Designing a Minibinder Against a Brevundimonas Rap1a Domain Protein

The target is a Rap1a immunity protein domain-containing protein from Brevundimonas: MILAAMMATALLGADLSDMPTESAADLQCMGLLAVAIDDPAASEELKQQYTGGMMYYLGRLEGRDPARNWIGRMLEYTDSTPVQQVRSHSQRCGQELIAKGQEIFTQLDRQP

The starting design is an 80-residue minibinder: QKILKKLLKQLKELLEEVKKKKKNGEGDEEDLDENEAAVRKQIEIVEYYIDKGKDDEDPETKKLIAKVEWFIANMPLILM

Modelled complex:
């Protein structure tokens, strides 16, 4: 009983409990983009766009906690997390990047 | 209108990719429904600009082109 429950808990553990929920969400998106850049099928143009996305999330992470090595922590996350679990954040992360870009373009738009 | 028509072609290709994933059960159905609706909205907007004869060099049209290009650039991540 106890052993089975402990094994189930361990199997569920993508261990991001060392940070606030908001930072965990942003780290997951930065990690997703790092995996996407490393895909040999990605064109150089796509890799450049993914790098921009990584800089966005890195900026958010460092804005909350500037002393932490977020790049190192991201690498621990991607090294310890099955690629399908990393990719499970694709909808949320991609939609967030689209929305931010649209927000930027809207605010840069001076009224005709 | 060369750029607008290029973007329309790219958006229609994205629409077919999303529809294929839905038919094949490749991903969350609710997410794919949302993605299809988003792509269709971009198509509708671009078609509107084409139908009105908007010039790619017009400032309003350049802003739309940038927004649509950004949307297209991020869809591969979403569909990953």
């Amino acid at each position: 009983m106890i052993l089975a429950a402990m094994m189930a808990t361990a199997l569920l553990g993508a261990d991001l409990s060392d940070m606030p929920t908001e930072s965990a969400a942003d780290l997951q998106c930065m990690g997703l983009l790092a995996v996407a850049i490393d895909d040999p099928a990605a064109s150089e143009e796509l890799k450049q766009q993914y790098t921009g996305g990584m800089m966005y999330y890195l900026g958010r992470l460092e804005g909350r906690d500037p002393a932490r090595n977020w790049i190192g922590r991201m690498l621990e996350y991607t090294d310890s997390t099955p690629v399908q679990q990393v990719r499970s954040h694709s909808q949320r992360c991609g939609q967030e990047l689209i929305a931010k870009g649209q927000e930027i373009f809207t605010q840069l738009d001076r009224q005709p | 209108q060369k750029i607008l028509k290029k973007l329309l072609k790219q958006l229609k290709e994205l629409l077919e990719e999303v529809k294929k994933k839905k038919k094949n059960g490749e991903g969350d159905e609710e997410d794919l429904d949302e993605n299809e609706a988003a792509v269709r909205k971009q198509i509708e907007i671009v078609e509107y600009y084409i139908d009105k004869g908007k010039d790619d060099e017009d400032p309003e049209t350049k802003k739309l082109i940038a927004k649509v290009e950004w949307f297209i650039a991020n869809m591969p991540l979403i569909l990953m």

The site is helical. The binder's third helix lies along target Leu32, Leu33, Tyr50, Leu97, Ile98 and Phe105, while its second helix meets polar target Gln91 and Gln95. All structures and binding outcomes here are computed predictions, not measurements. Each round makes substitutions in the best design so far, the incumbent.

Does Asp31Leu/Trp70Phe affect binding? Binder Asp31 rests on target Gln91, and binder Trp70 touches target Leu97, Ile98, Gly101 and Phe105, hydrogen-bonding to Leu97's backbone. Predicted binding weakens greatly, and the binder cannot be placed reliably. Phenylalanine cannot donate that hydrogen bond, and leucine may suit a polar patch poorly, so either could be responsible.

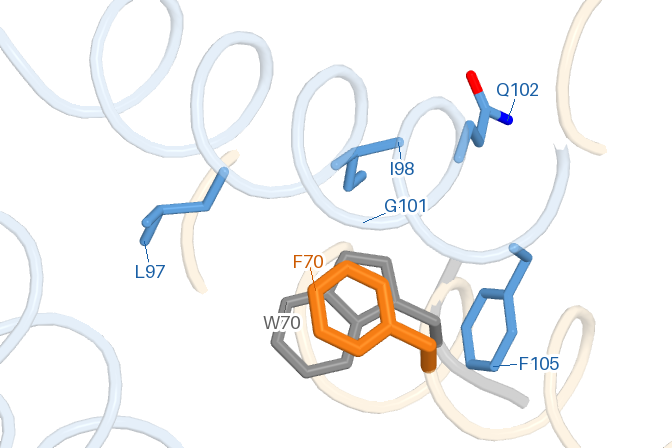
Trp70Phe near target Leu97 and Phe105, with the old side chain gray, the new one orange and target residues blue. Throughout, dashed lines are the polar contacts of just the one model drawn; the text goes by what most predictions agree on, which may be fewer bonds.

Does Ala66Glu/Ile78Phe gain or lose affinity? Binder Ala66 touches target Phe105, while binder Ile78 lies against target Gly94 and Gln95, its backbone bonded to Ser90. Predicted affinity falls sharply. No dependable arrangement emerges, so a charge beside an aromatic ring and crowding by phenylalanine remain guesses.

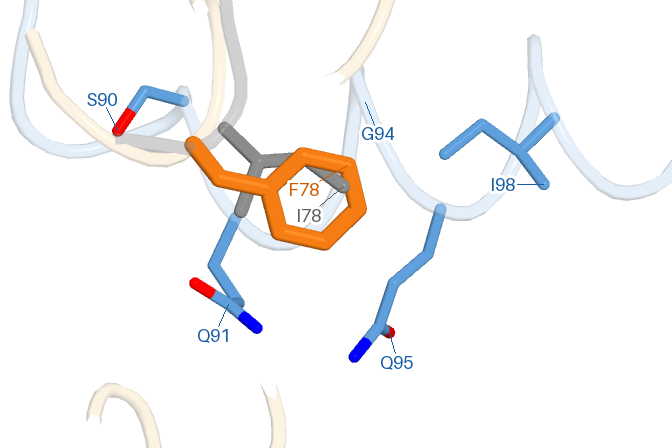
Ile78Phe near target Ser90, Gly94 and Gln95.

If the incumbent acquires Lys63Arg/Asn74Met, which way does binding move? Binder Lys63 forms a salt bridge with target Asp109, and binder Asn74 touches target Ile98. Upward, the prediction says, and both substitutions carry forward. Arginine keeps the bridge and reaches target Leu108, while methionine spreads across target Gln49, Tyr50, Leu97 and Ile98. A flexible, nonpolar chain plausibly fills this largely hydrophobic spot better than a short amide.

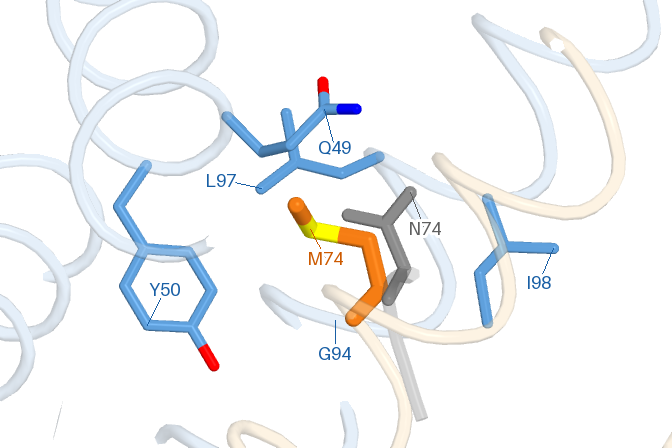
Asn74Met among target Gln49, Tyr50, Leu97 and Ile98.

Does Asp31Glu/Trp70Tyr improve binding, or is it a liability? The aspartate touches target Gln91, and the tryptophan now meets target Gln49 and Leu97. It is a predicted liability. Glutamate keeps its contact, though binder Glu34 loses its bond to target Gln91. Tyrosine preserves the bond to target Leu97's backbone but trades Gln49 for Gly101 and Phe105, so ring shape may matter too.

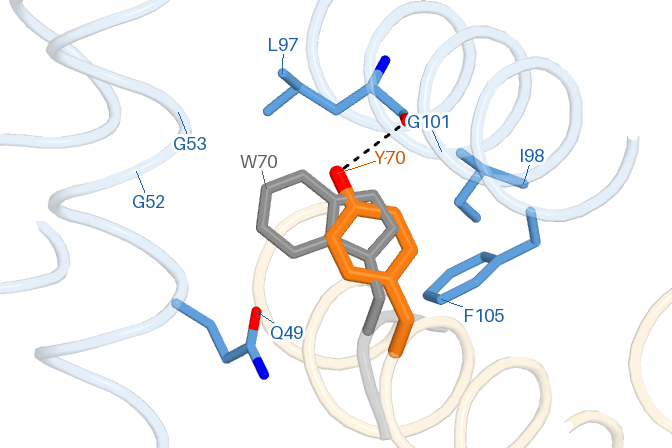
Trp70Tyr near target Gln49, Leu97 and Phe105.

Does Ala66Asn/Met80Gly render the binder less effective? The alanine meets target Phe105, and the terminal methionine meets target Leu32 and Arg87. Yes, modelled binding weakens. Asparagine retains the alanine's contact, but glycine only grazes target Arg87. Lost packing or a looser tail may contribute.

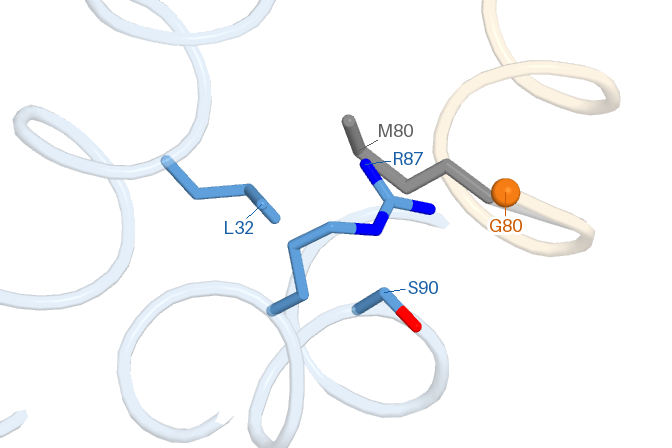
Met80Gly near target Leu32 and Arg87.

Does Asp31Asn/Glu34Ala make a difference? Both old residues contact target Gln91, the glutamate through a hydrogen bond. It seems to: predicted binding weakens. Asparagine stays in contact, alanine has no lasting partner, and binder Asn35 loses its bond to target Gln95. A thinner polar network is a possible cause.

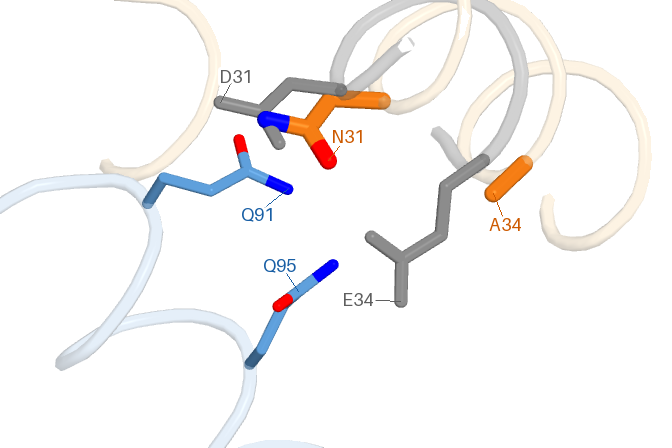
Asp31Asn/Glu34Ala facing target Gln91 and Gln95.

Is affinity gained or lost with Asp31Leu/Ala66Met, which replaces residues touching target Gln91 and Phe105, respectively? Much predicted affinity is lost. Methionine still meets target Phe105, but leucine scarcely reaches the target glutamines, and binder Glu34 and Asn35 lose hydrogen bonds to them. Both Asp31Leu variants have fared very poorly, which casts suspicion on leucine without isolating it.

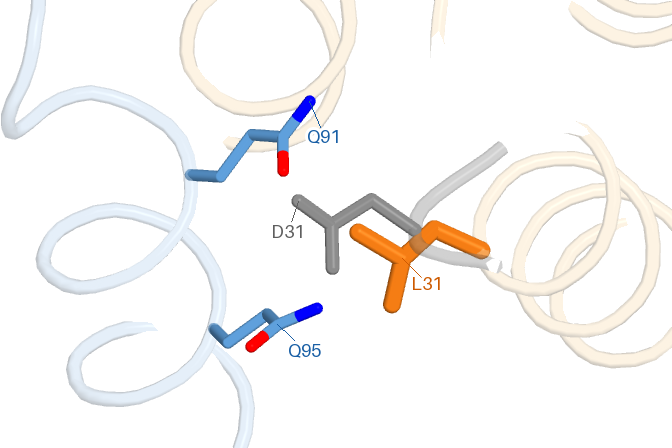
Asp31Leu facing target Gln91 and Gln95.

Where would Asn35His/Met74Ala move binding? Binder Asn35 bonds to target Gln91 and Gln95, and binder Met74 spans target Gln49, Tyr50, Leu97 and Ile98. Far downward, by prediction. Histidine only brushes the asparagine's partners, and alanine retains just target Ile98. Losing hydrogen bonds and hydrophobic filling together probably outweighs a new salt bridge from binder Lys6 to target Glu45.

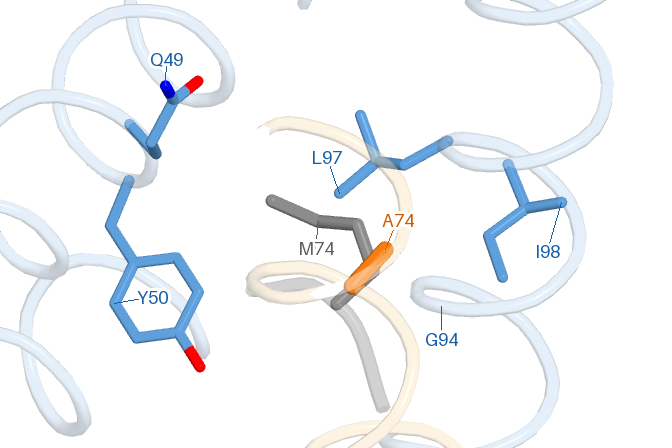
Met74Ala among target Tyr50, Leu97 and Ile98.

Is Asn35His/Met75Val a help or a liability? The same asparagine is replaced, this time alongside a methionine that only skims target Ile98. It is a computed liability. Histidine again fails to bond to the target glutamines, and valine makes no lasting contact. The milder loss is consistent with binder Met74 remaining in place.

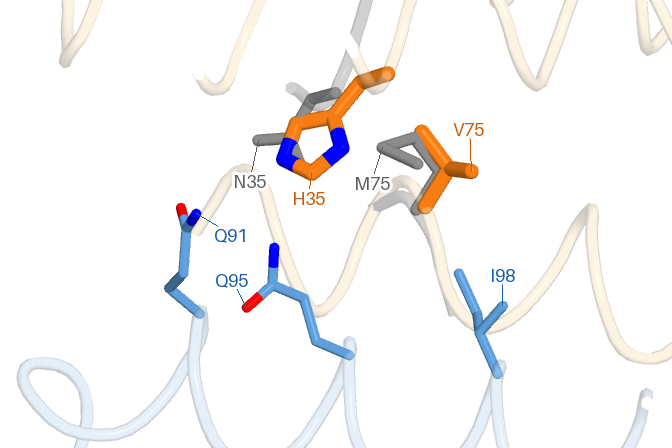
Asn35His/Met75Val near target Gln91, Gln95 and Ile98.

Does Glu16Ala/Met74Asn make the binder less effective? Binder Glu16 lies off the interface in the first helix, while Met74, between target Tyr50 and Leu97, would revert to its starting identity. Yes, predicted binding declines. Asparagine bonds to target Gln49 and touches Ile98 but gives up Tyr50 and Leu97. Since the alanine also has no regular target contact, the result points toward the methionine's packing.

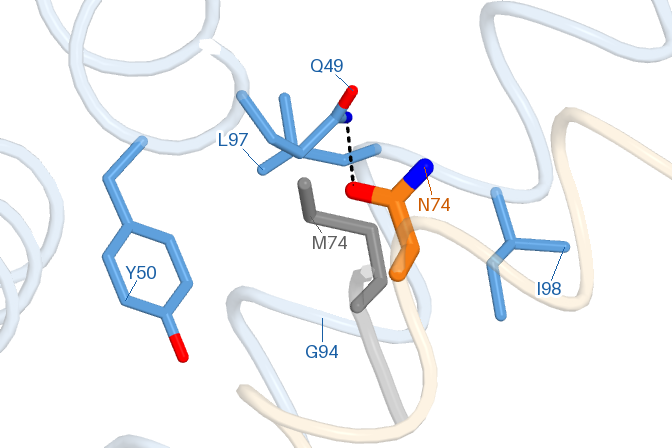
Met74Asn among target Gln49, Tyr50, Leu97 and Ile98.

Does Glu34Met/Met80Arg affect binding? The glutamate bonds to target Gln91, and the terminal methionine rests on target Leu32 and Arg87. It doesn't appear to: computed binding is about level, and the incumbent stays. Both new side chains make only glancing contact, suggesting that the old interactions are dispensable here.

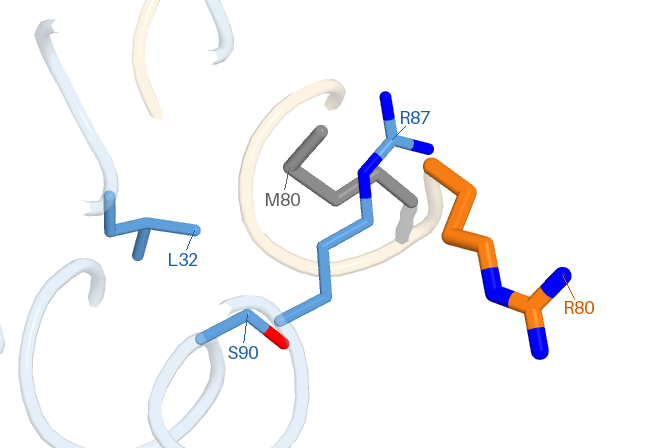
Met80Arg near target Leu32 and Arg87.

Does Lys67Gln/Trp70Tyr/Leu77Val gain or lose affinity? The lysine lies on target Phe105, the tryptophan on target Gln49 and Leu97, and the leucine on target Leu32, Leu33 and Tyr50. It loses a great deal of predicted affinity. Glutamine keeps the lysine's contact, tyrosine shifts as it did before, and valine no longer reaches target Leu33. A shorter side chain in this hydrophobic patch may compound the cost of replacing tryptophan.

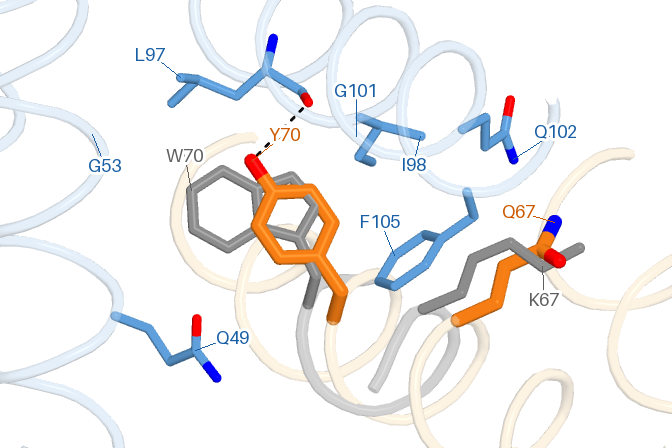
Lys67Gln/Trp70Tyr near target Gln49, Leu97 and Phe105.

Suppose the incumbent acquires Ala38Gln/Lys67His: where does binding go? Binder Ala38, in the second helix, has no regular partner, and binder Lys67 lies on target Phe105. Predicted binding rises, and this variant becomes the incumbent. Glutamine reaches far enough to bond to target Gln95, while histidine keeps target Phe105 and bonds to Gln102. Either new hydrogen bond could contribute, as could binder Leu64 settling onto target Phe105.

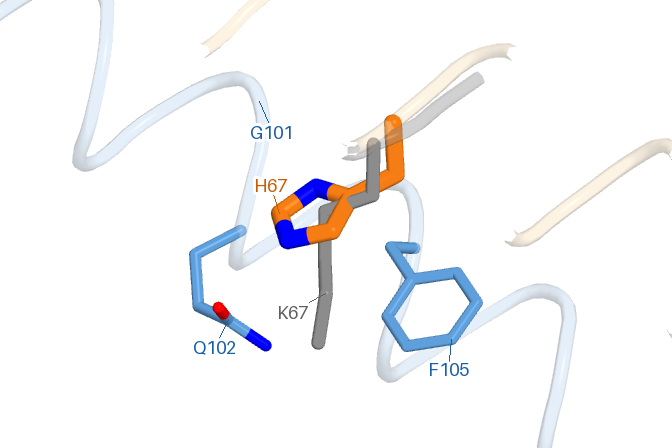
Lys67His near target Gln102 and Phe105.

Does Glu34Gln/Lys52Ala/Pro76Lys improve binding, or is it a liability? The glutamate now only brushes target Gln91 and Gln95, the lysine is off the interface, and the proline grazes target Tyr50. It improves modelled binding, and all three substitutions carry forward. The new glutamine bonds to both target glutamines, perhaps because an amide can donate as well as accept hydrogen bonds. Binder Lys76 meets target Leu46, while Ala52 finds no partner. Removing proline may also relax the helix, where binder Leu77 gains a backbone bond to target Tyr50, but the credit cannot be divided.

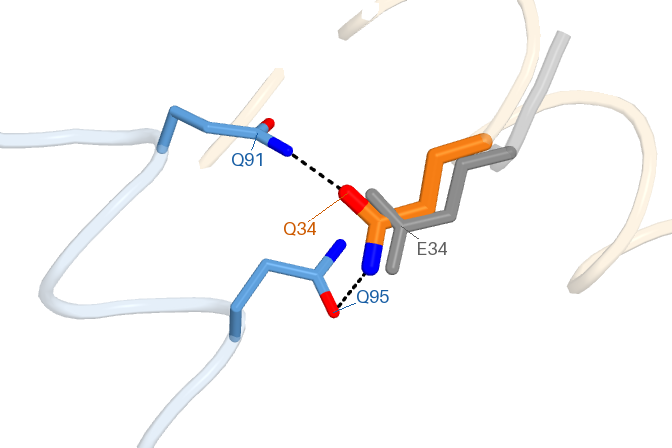
Glu34Gln facing target Gln91 and Gln95.

Does Glu69Tyr/Lys76Glu/Met80Arg render the binder less effective? Binder Glu69 sits near the like charge of target Glu45, the lysine touches target Leu46, and the methionine now touches target Ala36. No, it is predicted to be about equally effective, so the incumbent stays. Tyrosine rests against target Glu45, glutamate keeps target Leu46, and arginine forms a salt bridge with target Asp39. These contacts look favorable and do not explain the lack of gain.

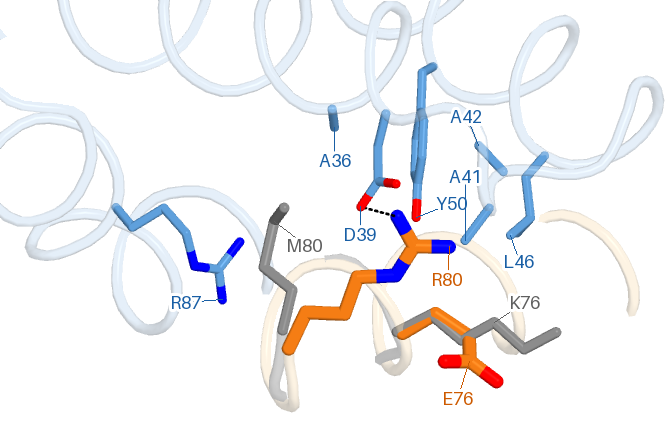
Lys76Glu/Met80Arg near target Asp39, Leu46 and Arg87.

Does Lys20Arg/His67Ser/Glu69Lys affect binding? The lysine has no lasting target contact, the histidine engages target Gln102 and Phe105, and the glutamate faces target Glu45. Apparently not: computed binding holds steady, and nothing carries forward. Arginine stays off the interface, serine keeps only target Phe105, and the new lysine forms a salt bridge with target Glu45. That bridge may offset the lost hydrogen bond, or neither may count for much.

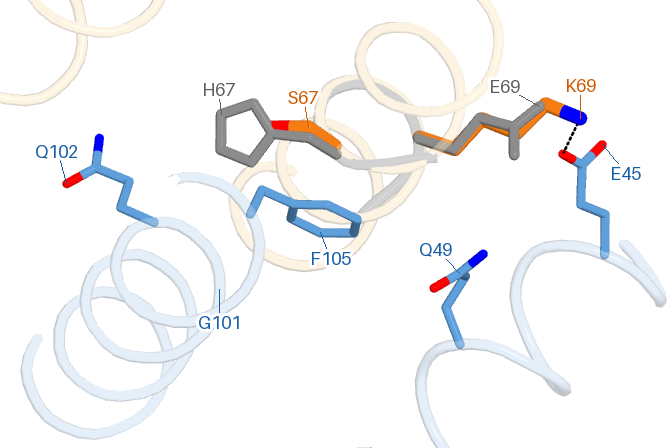
His67Ser/Glu69Lys near target Glu45, Gln102 and Phe105.

Is affinity gained or lost with Glu60Gln/Met75Ser/Leu77Met? The glutamate lies near negatively charged target Asp109, the methionine skims target Ile98, and the leucine sits among target Leu32, Leu33 and Tyr50. Neither: predicted affinity is roughly conserved, and the incumbent remains. Glutamine bonds to target Asp109, and serine still skims target Ile98. Binder Met77 covers the leucine's partners and adds target Cys93, suggesting that this patch accepts another nonpolar chain of sufficient length.

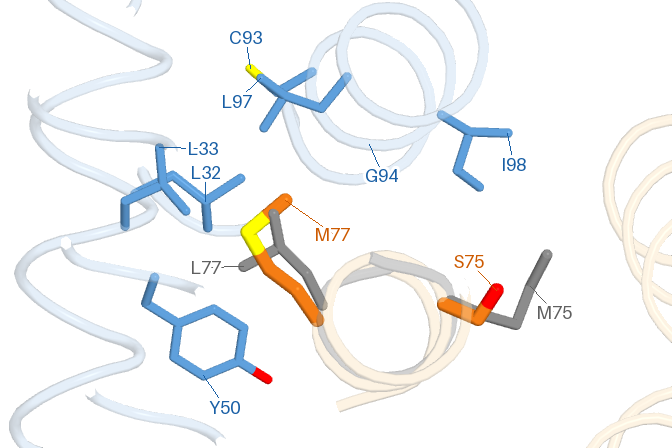
Met75Ser/Leu77Met near target Leu32, Leu33, Tyr50 and Ile98.

Which way would His67Ser/Glu69Arg move binding? Again, the histidine meets target Gln102 and Phe105, and the glutamate neighbors target Glu45. Probably nowhere: the prediction stays flat, and the incumbent is kept. Serine gives up target Gln102, while arginine pairs with target Glu45. As with lysine, the two effects may cancel or may both be small.

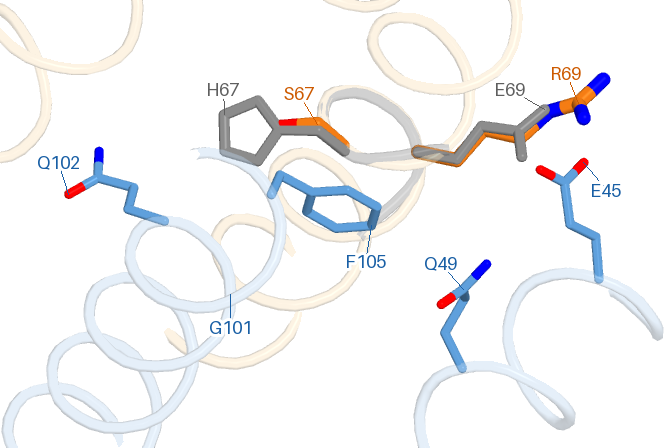
His67Ser/Glu69Arg near target Glu45, Gln102 and Phe105.

Is Asp31Asn/Asn35Lys/Ala73Phe an improvement or a liability? The aspartate touches target Gln91 and the asparagine bonds to it, while the alanine rests on target Gln49, its backbone bonded to Tyr50. It is a predicted liability. Binder Asn31 bonds to target Gln91, but binder Lys35 and Gln34 make no hydrogen bonds to the target glutamines. Phenylalanine extends onto target Glu45 and Leu46, and binder Lys76 loses the latter. A disrupted polar network, crowding by the ring, or both could be responsible.

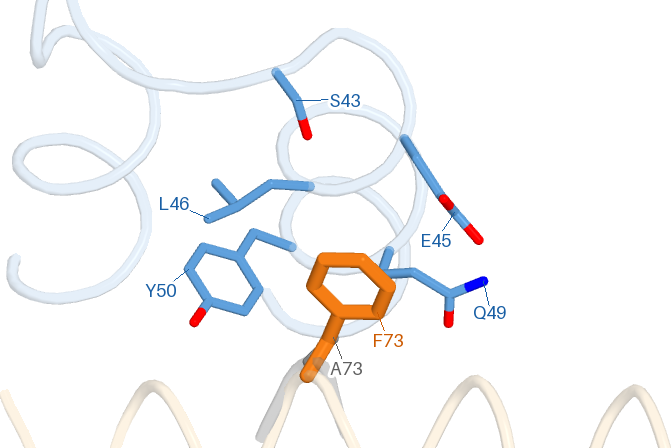
Ala73Phe near target Glu45, Leu46 and Gln49.

The best design overall carries Glu34Gln/Ala38Gln/Lys52Ala/Lys63Arg/Lys67His/Asn74Met/Pro76Lys. It is predicted to bind far better than the start, with a confidently modelled interface.

Its sequence is: QKILKKLLKQLKELLEEVKKKKKNGEGDEEDLDQNEAQVRKQIEIVEYYIDAGKDDEDPETKRLIAHVEWFIAMMKLILM

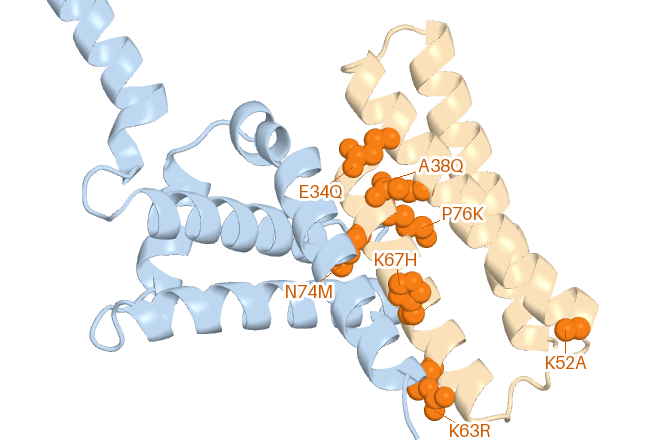
The whole final complex, with the target pale blue, the binder pale orange and side chains that differ from the start as orange spheres.

What, then, does this target want from a binder? The predictions favor a hydrophobic center on the binder's third helix. Position 74 prefers methionine to alanine or asparagine, apparently because it spans target Tyr50, Leu97 and Ile98. Position 70 is best left as tryptophan, bonded to target Leu97's backbone. Position 77 accepts leucine or methionine, both long enough to reach target Leu33.

Around that center, the predictions favor polar partners. Binder Gln34, Asn35 and Gln38 offer amides to target Gln91 and Gln95, with binder Asp31 alongside. Binder Arg63 pairs with target Asp109, binder His67 meets target Gln102 and Phe105, and binder Lys76 lies against target Leu46 in place of a proline.

The predictions disfavor variants with leucine at binder position 31, histidine or lysine at 35, smaller rings at 70, short side chains at 74 or 77, phenylalanine at 73 or 78, or glycine at 80, though each came with other substitutions. Variants adding salt bridges to target Glu45 or Asp39 bring no net predicted gain, so filling the hydrophobic center and preserving the amide network look like the better priorities.